The target is a Dabb family protein from Candidatus Egerieicola.

Target sequence: MVQHFLLWRFTDEIRAGDTAPYLEQIADSVATLSQIPQVLSAGIRPLLPGGEWDFLFCVTVQDITQIPVYQNHPLHQAHQKRCQDWLVKRTAFDVQVLDNE

Starting nanobody, numbered sequentially along the chain: QVQLQESGGGLVQAGESLRLSCAASGGTSSLLIMGWFRQAPGKEREFVASISVSSGKSYAMDFVKGRFTISRDNSKNTLYLQMNSLKPEDTAVYYCAAYSAYDYDDDDDPFRYWGQGTQVTVSS

Predicted structure:
Amino acid sequence: MVQHFLLWRFTDEIRAGDTAPYLEQIADSVATLSQIPQVLSAGIRPLLPGGEWDFLFCVTVQDITQIPVYQNHPLHQAHQKRCQDWLVKRTAFDVQVLDNE
Amino acid sequence: QVQLQESGGGLVQAGESLRLSCAASGGTSSLLIMGWFRQAPGKEREFVASISVSSGKSYAMDFVKGRFTISRDNSKNTLYLQMNSLKPEDTAVYYCAAYSAYDYDDDDDPFRYWGQGTQVTVSS
């Protein structure tokens, strides 16, 4: 299994205020990605404050060839449209899930 | 810098076959996935198929599954798309693309390298 991780940063406007309502809406939006057949799981984890990044996104797929499948799925496009105006910056990495995990 | 060059496009009749090629050159050791996308006039670019560079495992979207086969020749750094039973709906510009490891300031598109495209036209 492969996990596709993204770190995300909110706009400075959102960071200056209460981020909890945005995190709740993003978590709800991310939950819709589980309807994509290749998505084994998807979720977010808010980061502790004070750093450059605000939350971690993770999606789990069977293998790396399926990352473009979920990225180009209409449900993923709808998720991006719901959230894109809140976010300014990302970085991504892919990890192998080890057999005994 | 990875460079991708497509070839093999053309005009064919419905039911016929084409084989697209994509030659990869440059720093190809950082690539994780190679793939094919297509874009019909006036439509959004859509993902077609992908292959893992390291394992050779592949995936194709349902709308082409059983008709299109993606493959790669490691010795020639060449990606292929075998397109069988072509339909007028398959008419598009086909792009070769490569997915590489990210850095911290990556752009919105995870496929960092793109070919110029090759036209496939399927007449009824």

All structures and binding effects described here are computed, not measured.

## Variant 1: I33L/D103Q

The binder's I33 is in CDR1 and D103 in CDR3. Neither has assignable contacts, because the starting design cannot be placed reliably on the target. Under I33L/D103Q, predicted binding is better, and this becomes the running best. L33 now rests on the target's helical I64, T65 and P68, and Q103 on strand residue A92. Leucine may fit the helix better, or losing a charge may help the acidic CDR3; the two effects cannot be separated here.

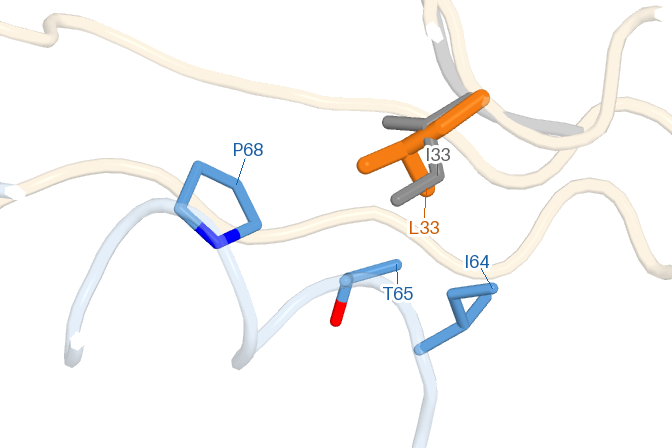
I33L beside target I64, T65 and P68, with the old side chain gray, the new one orange and target residues blue. In every panel, a dashed line is a polar contact in that particular model; the text goes by what most predictions agree on, which may be fewer bonds.

## Variant 2: S52K/D109Q

The binder's S52 (CDR2) grazes target I64 and T65, and D109 (CDR3) grazes target R90. The computed annotation for S52K/D109Q is affinity-reducing, so the pair is dropped. K52 leans on I64, while Q109 has no lasting contact. Binder Y104 gains a backbone hydrogen bond and packing with target A92, but Y99 loses its hydrogen bond to target H4 and its packing with D94, which may be the greater cost.

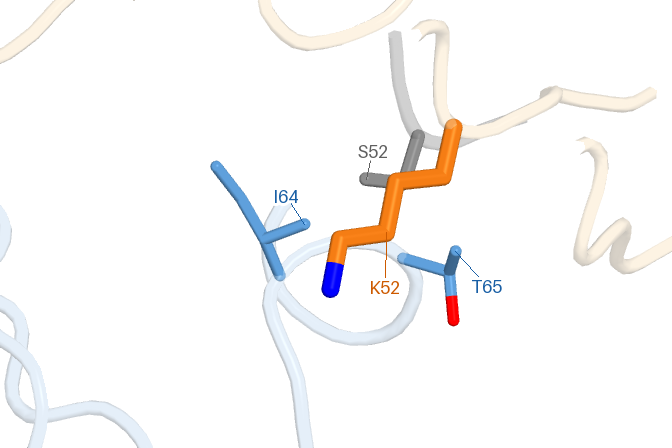
S52K with target I64 and T65.

## Variant 3: I51L/S52D

In CDR2, I51 brushes target T65, and S52 brushes I64 and T65. I51L/S52D is predicted to leave the binder on par with the running best, which stays unchanged. L51 remains marginal, and D52 sits against I64. Binder Y99 trades target I67 for I64 and loses its bond to H4. Gains and losses may cancel, so losing that bond need not be costly by itself.

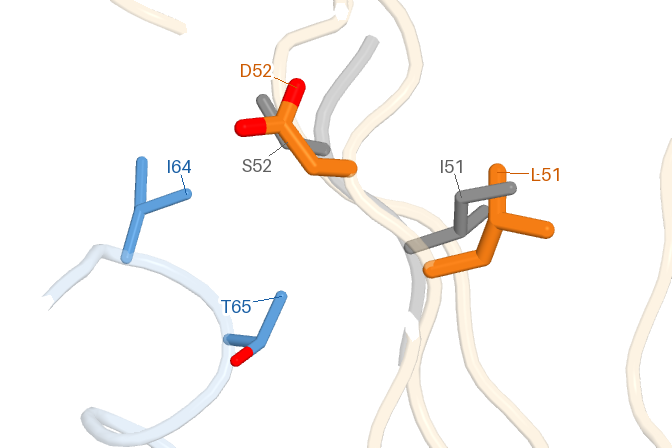
I51L/S52D with target I64 and T65.

## Variant 4: A101S/R112Y

Neither A101 nor R112, both in CDR3, touches the target consistently. Relative to the running best, A101S/R112Y strengthens the modelled association, and both substitutions are kept.

S101 lies against target F93 and D94, hydrogen-bonding to both the backbone and side chain of D94. Y112 hydrogen-bonds to target Q71. Binder F111 moves from target P68 to H4 and A92, while binder D107 loses a backbone bond to R90 and P110 leaves Q71. Two idle positions now have polar partners, which plausibly explains the gain, though neither substitution is tested alone.

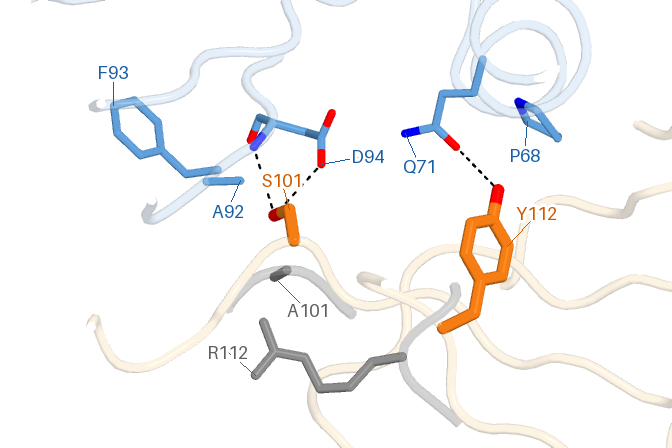
A101S/R112Y with target P68, Q71, A92, F93 and D94, the old binder laid onto the new pose.

## Variant 5: Y99H/D109G

Y99 in CDR3 hydrogen-bonds to target H4 and D94 and nestles against I64, I67 and D94; binder D109 only skims R90. With Y99H/D109G, the modelled complex seems more loosely bound, and the variant is set aside.

H99 keeps just a faint contact with D94, G109 has none, and the pose shifts. Binder Y59, Y102 and Y104 form hydrogen bonds to target Q38, D94 and H4, respectively, but binder L32 leaves I64 and F111 leaves H4 and A92. Histidine probably cannot span helix and sheet as tyrosine does, although glycine may also loosen the loop.

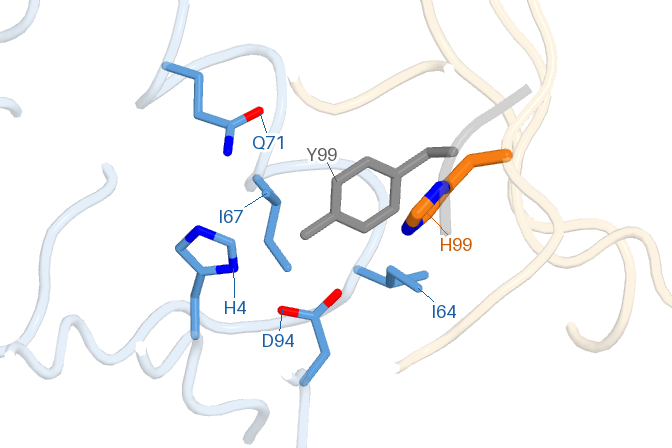
Y99H with target H4, I64, I67, Q71 and D94.

## Variant 6: S52A

The binder's S52 makes only glancing contact with target I64 and T65. Variant S52A has a predicted affinity matching the running best and is not adopted. Alanine makes the same light contacts, suggesting that the serine hydroxyl contributes little.

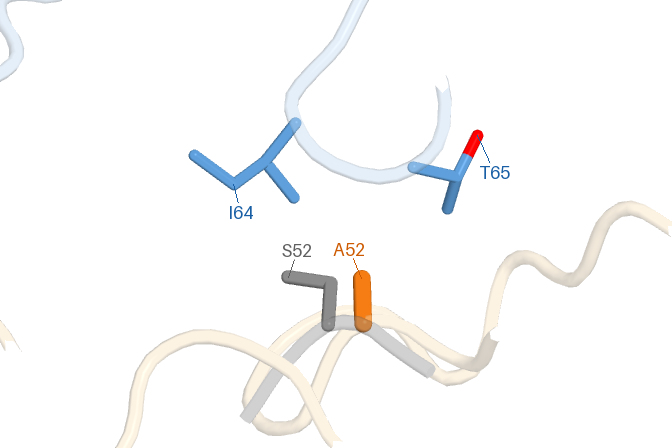
S52A with target I64 and T65.

## Variant 7: L33V/Y99D

The binder's L33 covers target I64, T65 and P68, while Y99 links I64 and I67 to H4 and D94. Under L33V/Y99D, predicted binding is far worse, and both are discarded. No reliable pose remains, so new contacts cannot be assigned. Valine is shorter than leucine and, like the original isoleucine, branches close to the backbone. Aspartate removes the ring and would bring a negative charge near target D94. Either could be responsible.

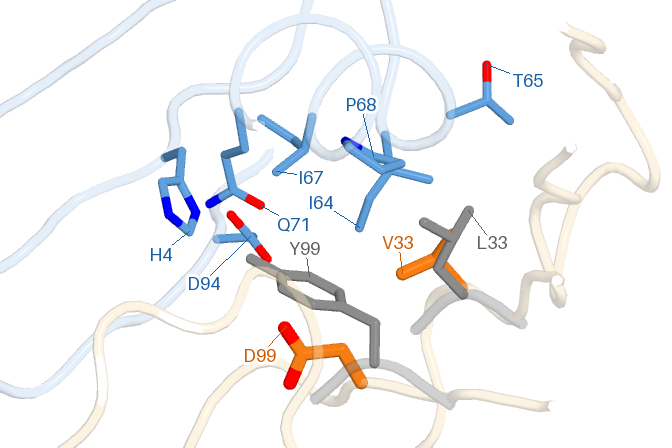
L33V/Y99D with target H4, I64, T65, I67, P68, Q71 and D94.

## Variant 8: S52P/Y112L

S52 sits lightly by target I64 and T65, and the binder's Y112 hydrogen-bonds to Q71. The computed annotation for S52P/Y112L is strongly affinity-reducing, and the running best stands. The binder's placement becomes uncertain. Leucine cannot make tyrosine's hydrogen bond, and proline may distort CDR2 even at a position that accepts alanine.

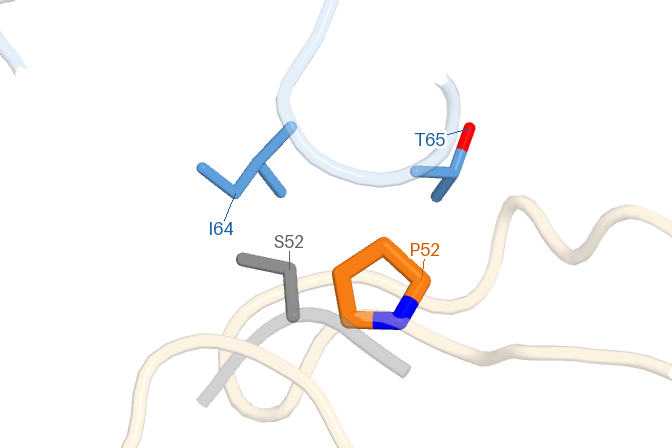
S52P with target I64 and T65.

## Variant 9: S52R/F111Q

This variant changes the peripheral S52, beside target I64 and T65, together with F111 in CDR3, which lies on target H4, R90 and A92. S52R/F111Q presumably makes the binder far inferior to the running best in predicted binding, and it is rejected. The model finds no dependable arrangement. Glutamine likely fails to replace the flat, nonpolar ring against the sheet, but a bulky arginine at 52 could share the blame.

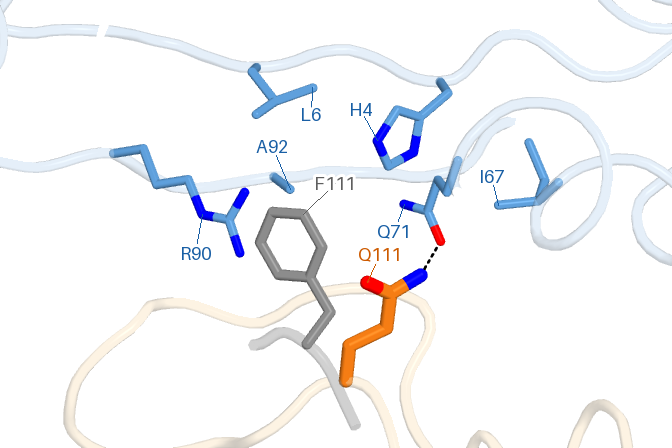
F111Q with target H4, L6, I67, Q71, R90 and A92.

## Variant 10: L32S

L32 in CDR1 presses against target I64. Relative to the running best, L32S strengthens the predicted association and is carried forward.

S32 hardly reaches I64, and the gains appear in CDR3. Binder S101 and Q103 form backbone-to-backbone hydrogen bonds with target D94 and A92, respectively, and binder Y102 settles on F93. The smaller residue may let CDR3 align with the target strand, so giving up a hydrophobic contact can pay off elsewhere.

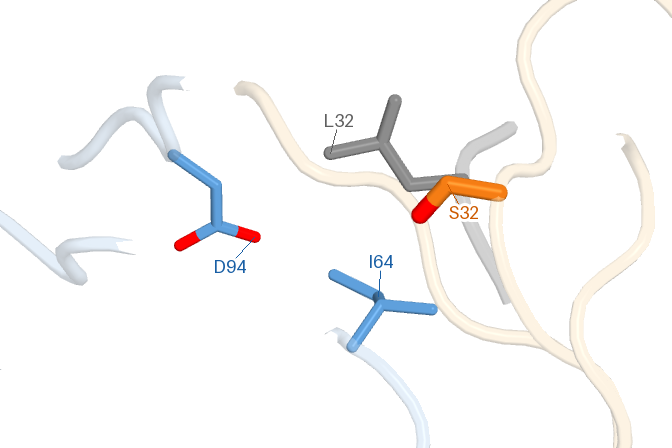
L32S with target I64 and D94.

## Variant 11: Y99I/S101P

The binder's Y99 bonds to target H4 and D94 and contacts I67. S101 holds D94 through both backbone and side-chain hydrogen bonds. With Y99I/S101P, the modelled complex seems much more loosely bound, and neither is kept.

I99 merely brushes target P68, and P101 brushes A92. Binder S50 and Y59 gain contact with target T65, and Y59 bonds to Q38, while framework F47 leaves N72. Isoleucine has no hydroxyl, and proline has neither a hydroxyl nor a backbone NH, so the pair probably dismantles the network around D94.

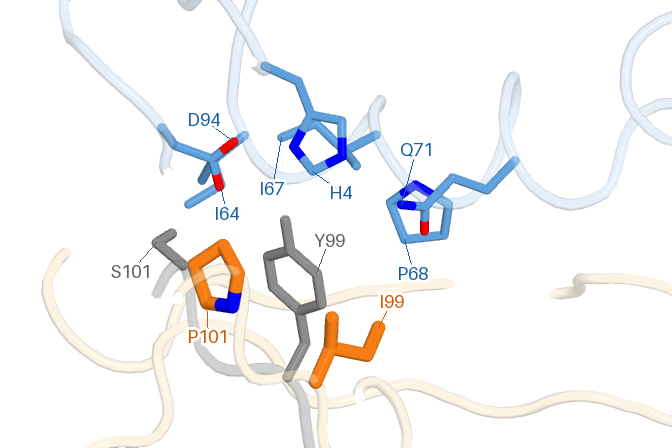
Y99I/S101P with target H4, I64, I67, P68, Q71 and D94.

## Variant 12: S55D

S55 in CDR2 has no persistent partner on the target. For variant S55D, computed affinity is level with the running best, which is retained. D55 also stays clear of the target, so its charge probably faces solvent. Binder Q103 gains packing with target R90, without evident benefit.

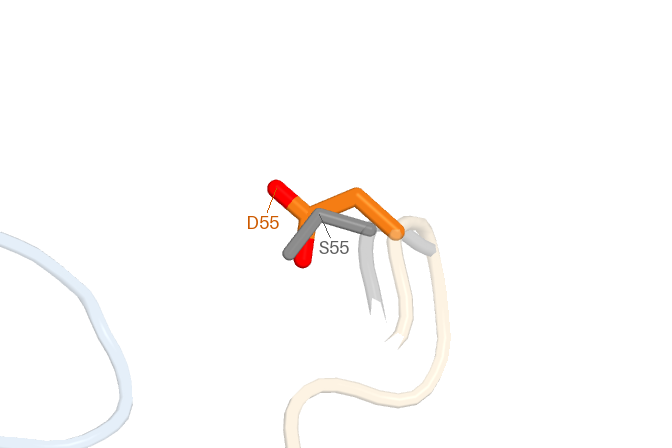
S55D, with no target residue close enough to be drawn.

## Variant 13: S54K

The neighboring binder residue, S54, likewise makes no regular contact. Under S54K, predicted binding is essentially unaffected, and serine stays. The lysine finds no steady partner, although binder D105 comes to rest on target K89. This stretch of CDR2 seems too peripheral for either charge to matter.

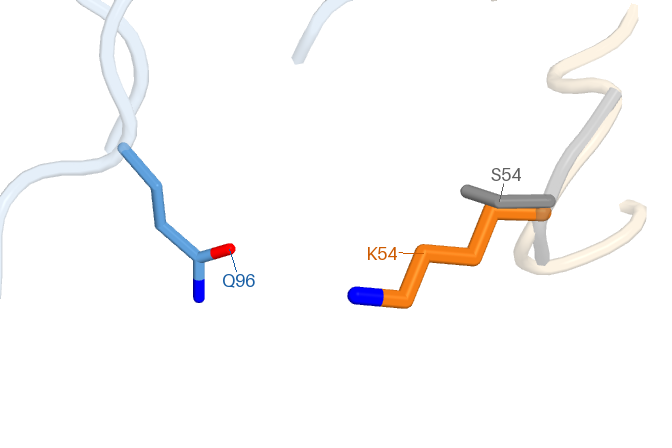
S54K with target Q96.

## Variant 14: S50R/Y99L

S50 in CDR2 hydrogen-bonds to the backbone of target T65, and the binder's Y99 engages H4, I67 and D94. The computed annotation for S50R/Y99L is strongly affinity-reducing, so the pair is abandoned. No trustworthy pose emerges. Arginine may be too large for serine's place against the helix, and leucine cannot supply tyrosine's hydrogen bonds. Their separate costs are unknown.

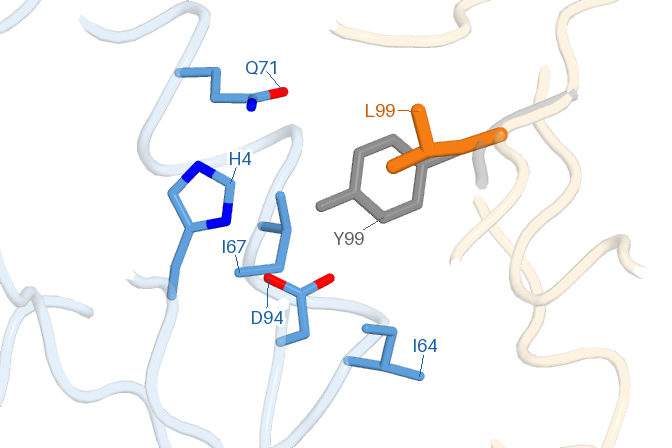
Y99L with target H4, I64, I67, Q71 and D94, the variant laid onto the earlier design's pose.

## Variant 15: S52A

S52A returns, now in a binder carrying L32S, where S52 still skims target I64 and T65. The substitution is expected to bind on par with the running best and is again left out. A52 keeps both faint contacts, further suggesting that the hydroxyl is dispensable.

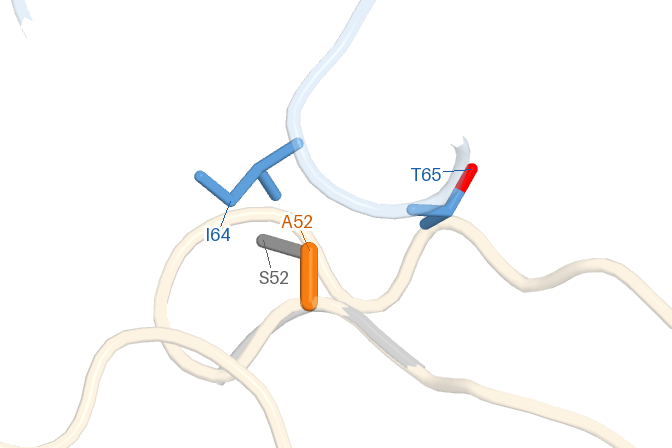
S52A with target I64 and T65.

## Variant 16: D107L

D107 in CDR3 lies against target K89. Relative to the running best, D107L does not appreciably alter the predicted association, and it is not taken up. L107 reaches a wider patch comprising target W8, V88, K89 and R90. The added nonpolar contact may only offset the loss of a negative charge near two basic residues.

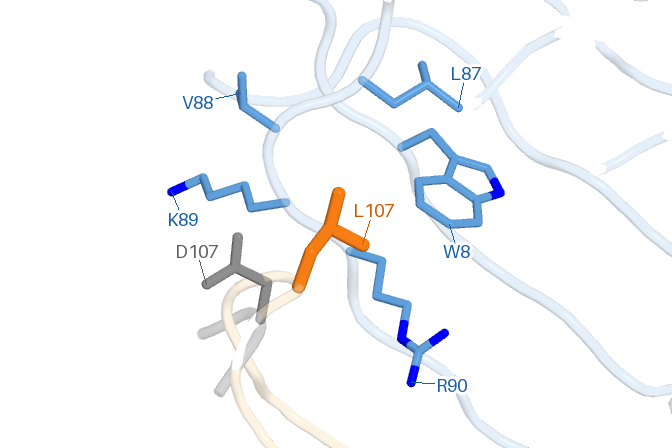
D107L with target W8, L87, V88, K89 and R90.

## Variant 17: Q103D

This substitution restores the starting residue. The binder's Q103 hydrogen-bonds to target R90, and its backbone bonds to T91 and to the backbone of A92. With Q103D, the modelled complex seems more loosely bound, so glutamine stays.

D103 keeps both backbone bonds and forms a salt bridge with R90, so the contacts alone do not explain the decline. Aspartate may be costlier to strip of water, or may be repelled by the binder's own aspartates at 105 to 109. The result suggests that D103Q contributed to the first variant's gain.

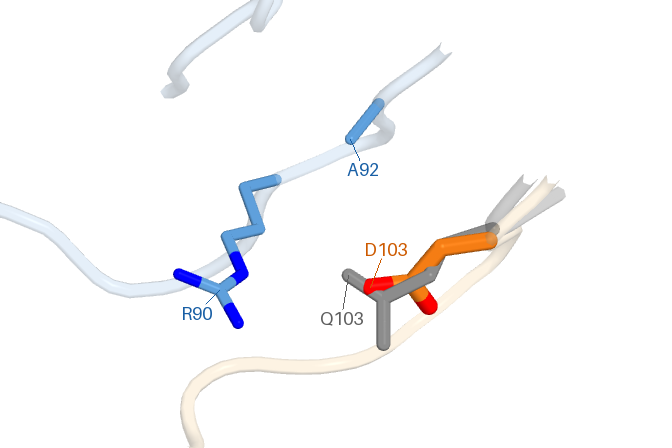
Q103D with target R90 and A92.

## Variant 18: Y102G/Q103D

Y102 in CDR3 rests on target F93, next to Q103 and its bonds to R90, T91 and A92. Variant Y102G/Q103D shows decreased predicted affinity relative to the running best and is not kept.

G102 only grazes A92 and F93, and D103 has just a hydrogen bond to T91. Binder S101 loses its backbone pairing with target D94, Y99 leaves I67, and F111 leaves H4. Glycine may loosen the loop's hold on the strand, but Q103D is unfavorable alone, so the cost of losing the ring is unclear.

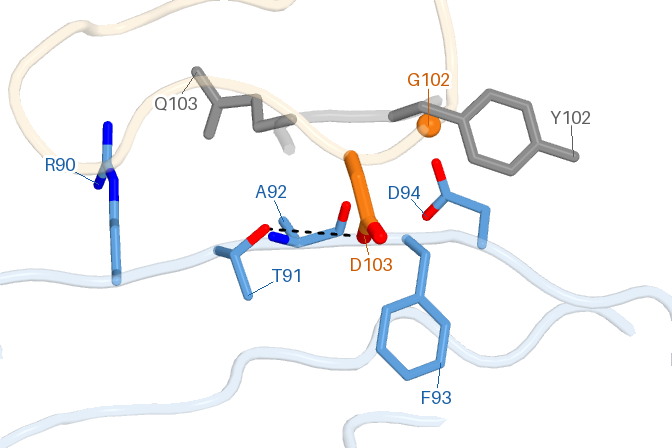
Y102G/Q103D with target R90, T91, A92, F93 and D94.

## The resulting design

The overall best is variant 10, carrying L32S/I33L/A101S/D103Q/R112Y. It is predicted to bind far better than the starting design, with moderate confidence in the modelled interface.

Final sequence: QVQLQESGGGLVQAGESLRLSCAASGGTSSLSLMGWFRQAPGKEREFVASISVSSGKSYAMDFVKGRFTISRDNSKNTLYLQMNSLKPEDTAVYYCAAYSSYQYDDDDDPFYYWGQGTQVTVSS

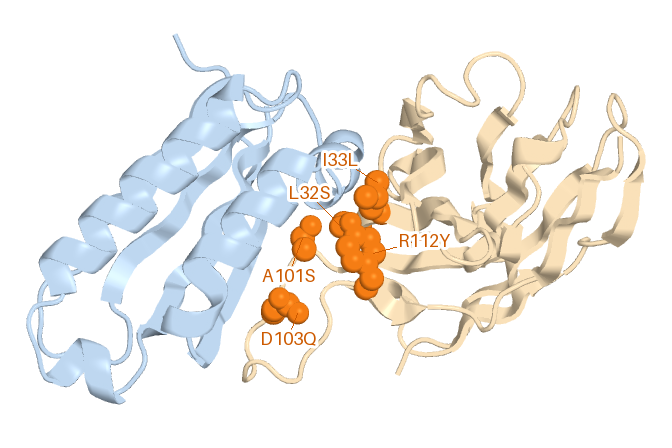
The whole final complex, with the target pale blue, the binder pale orange and side chains that differ from the start as orange spheres.

## What the predictions favor

The predictions favor a binder that holds both the target's strand from R90 to D94 and its helical surface from I64 to N72. Along the strand, they favor backbone pairing by CDR3, with a small hydroxyl-bearing residue at binder position 101 for target D94, an aromatic ring at 102 for F93, and neutral glutamine at 103 for R90. A small serine at 32 appears to allow this fit.

Binder Y99 links the two surfaces, bonding to target H4 and D94 while touching I67. Every variant replacing it fares worse, though each carries a second substitution. With the same caveat, the models favor leucine at 33 against target I64, T65 and P68, serine at 50 for the T65 backbone, phenylalanine at 111 over H4, R90 and A92, and tyrosine at 112 for Q71.

The remaining contacts are not probed by substitution. Binder F37, F47, Y59 and M61 offer aromatic or nonpolar surface to target Q66, P68, V69 and N72, and binder K57 forms a salt bridge with D63.

Little is predicted to come from S52A, D107L or the charges tried at 54 and 55. The predictions argue against aspartate at 103, despite its salt bridge, and against removing the rings at 99, 111 and 112. Proline at 52 or 101, long basic residues at 50 or 52, and replacements for D109 also warrant caution, having appeared only in unfavorable pairs.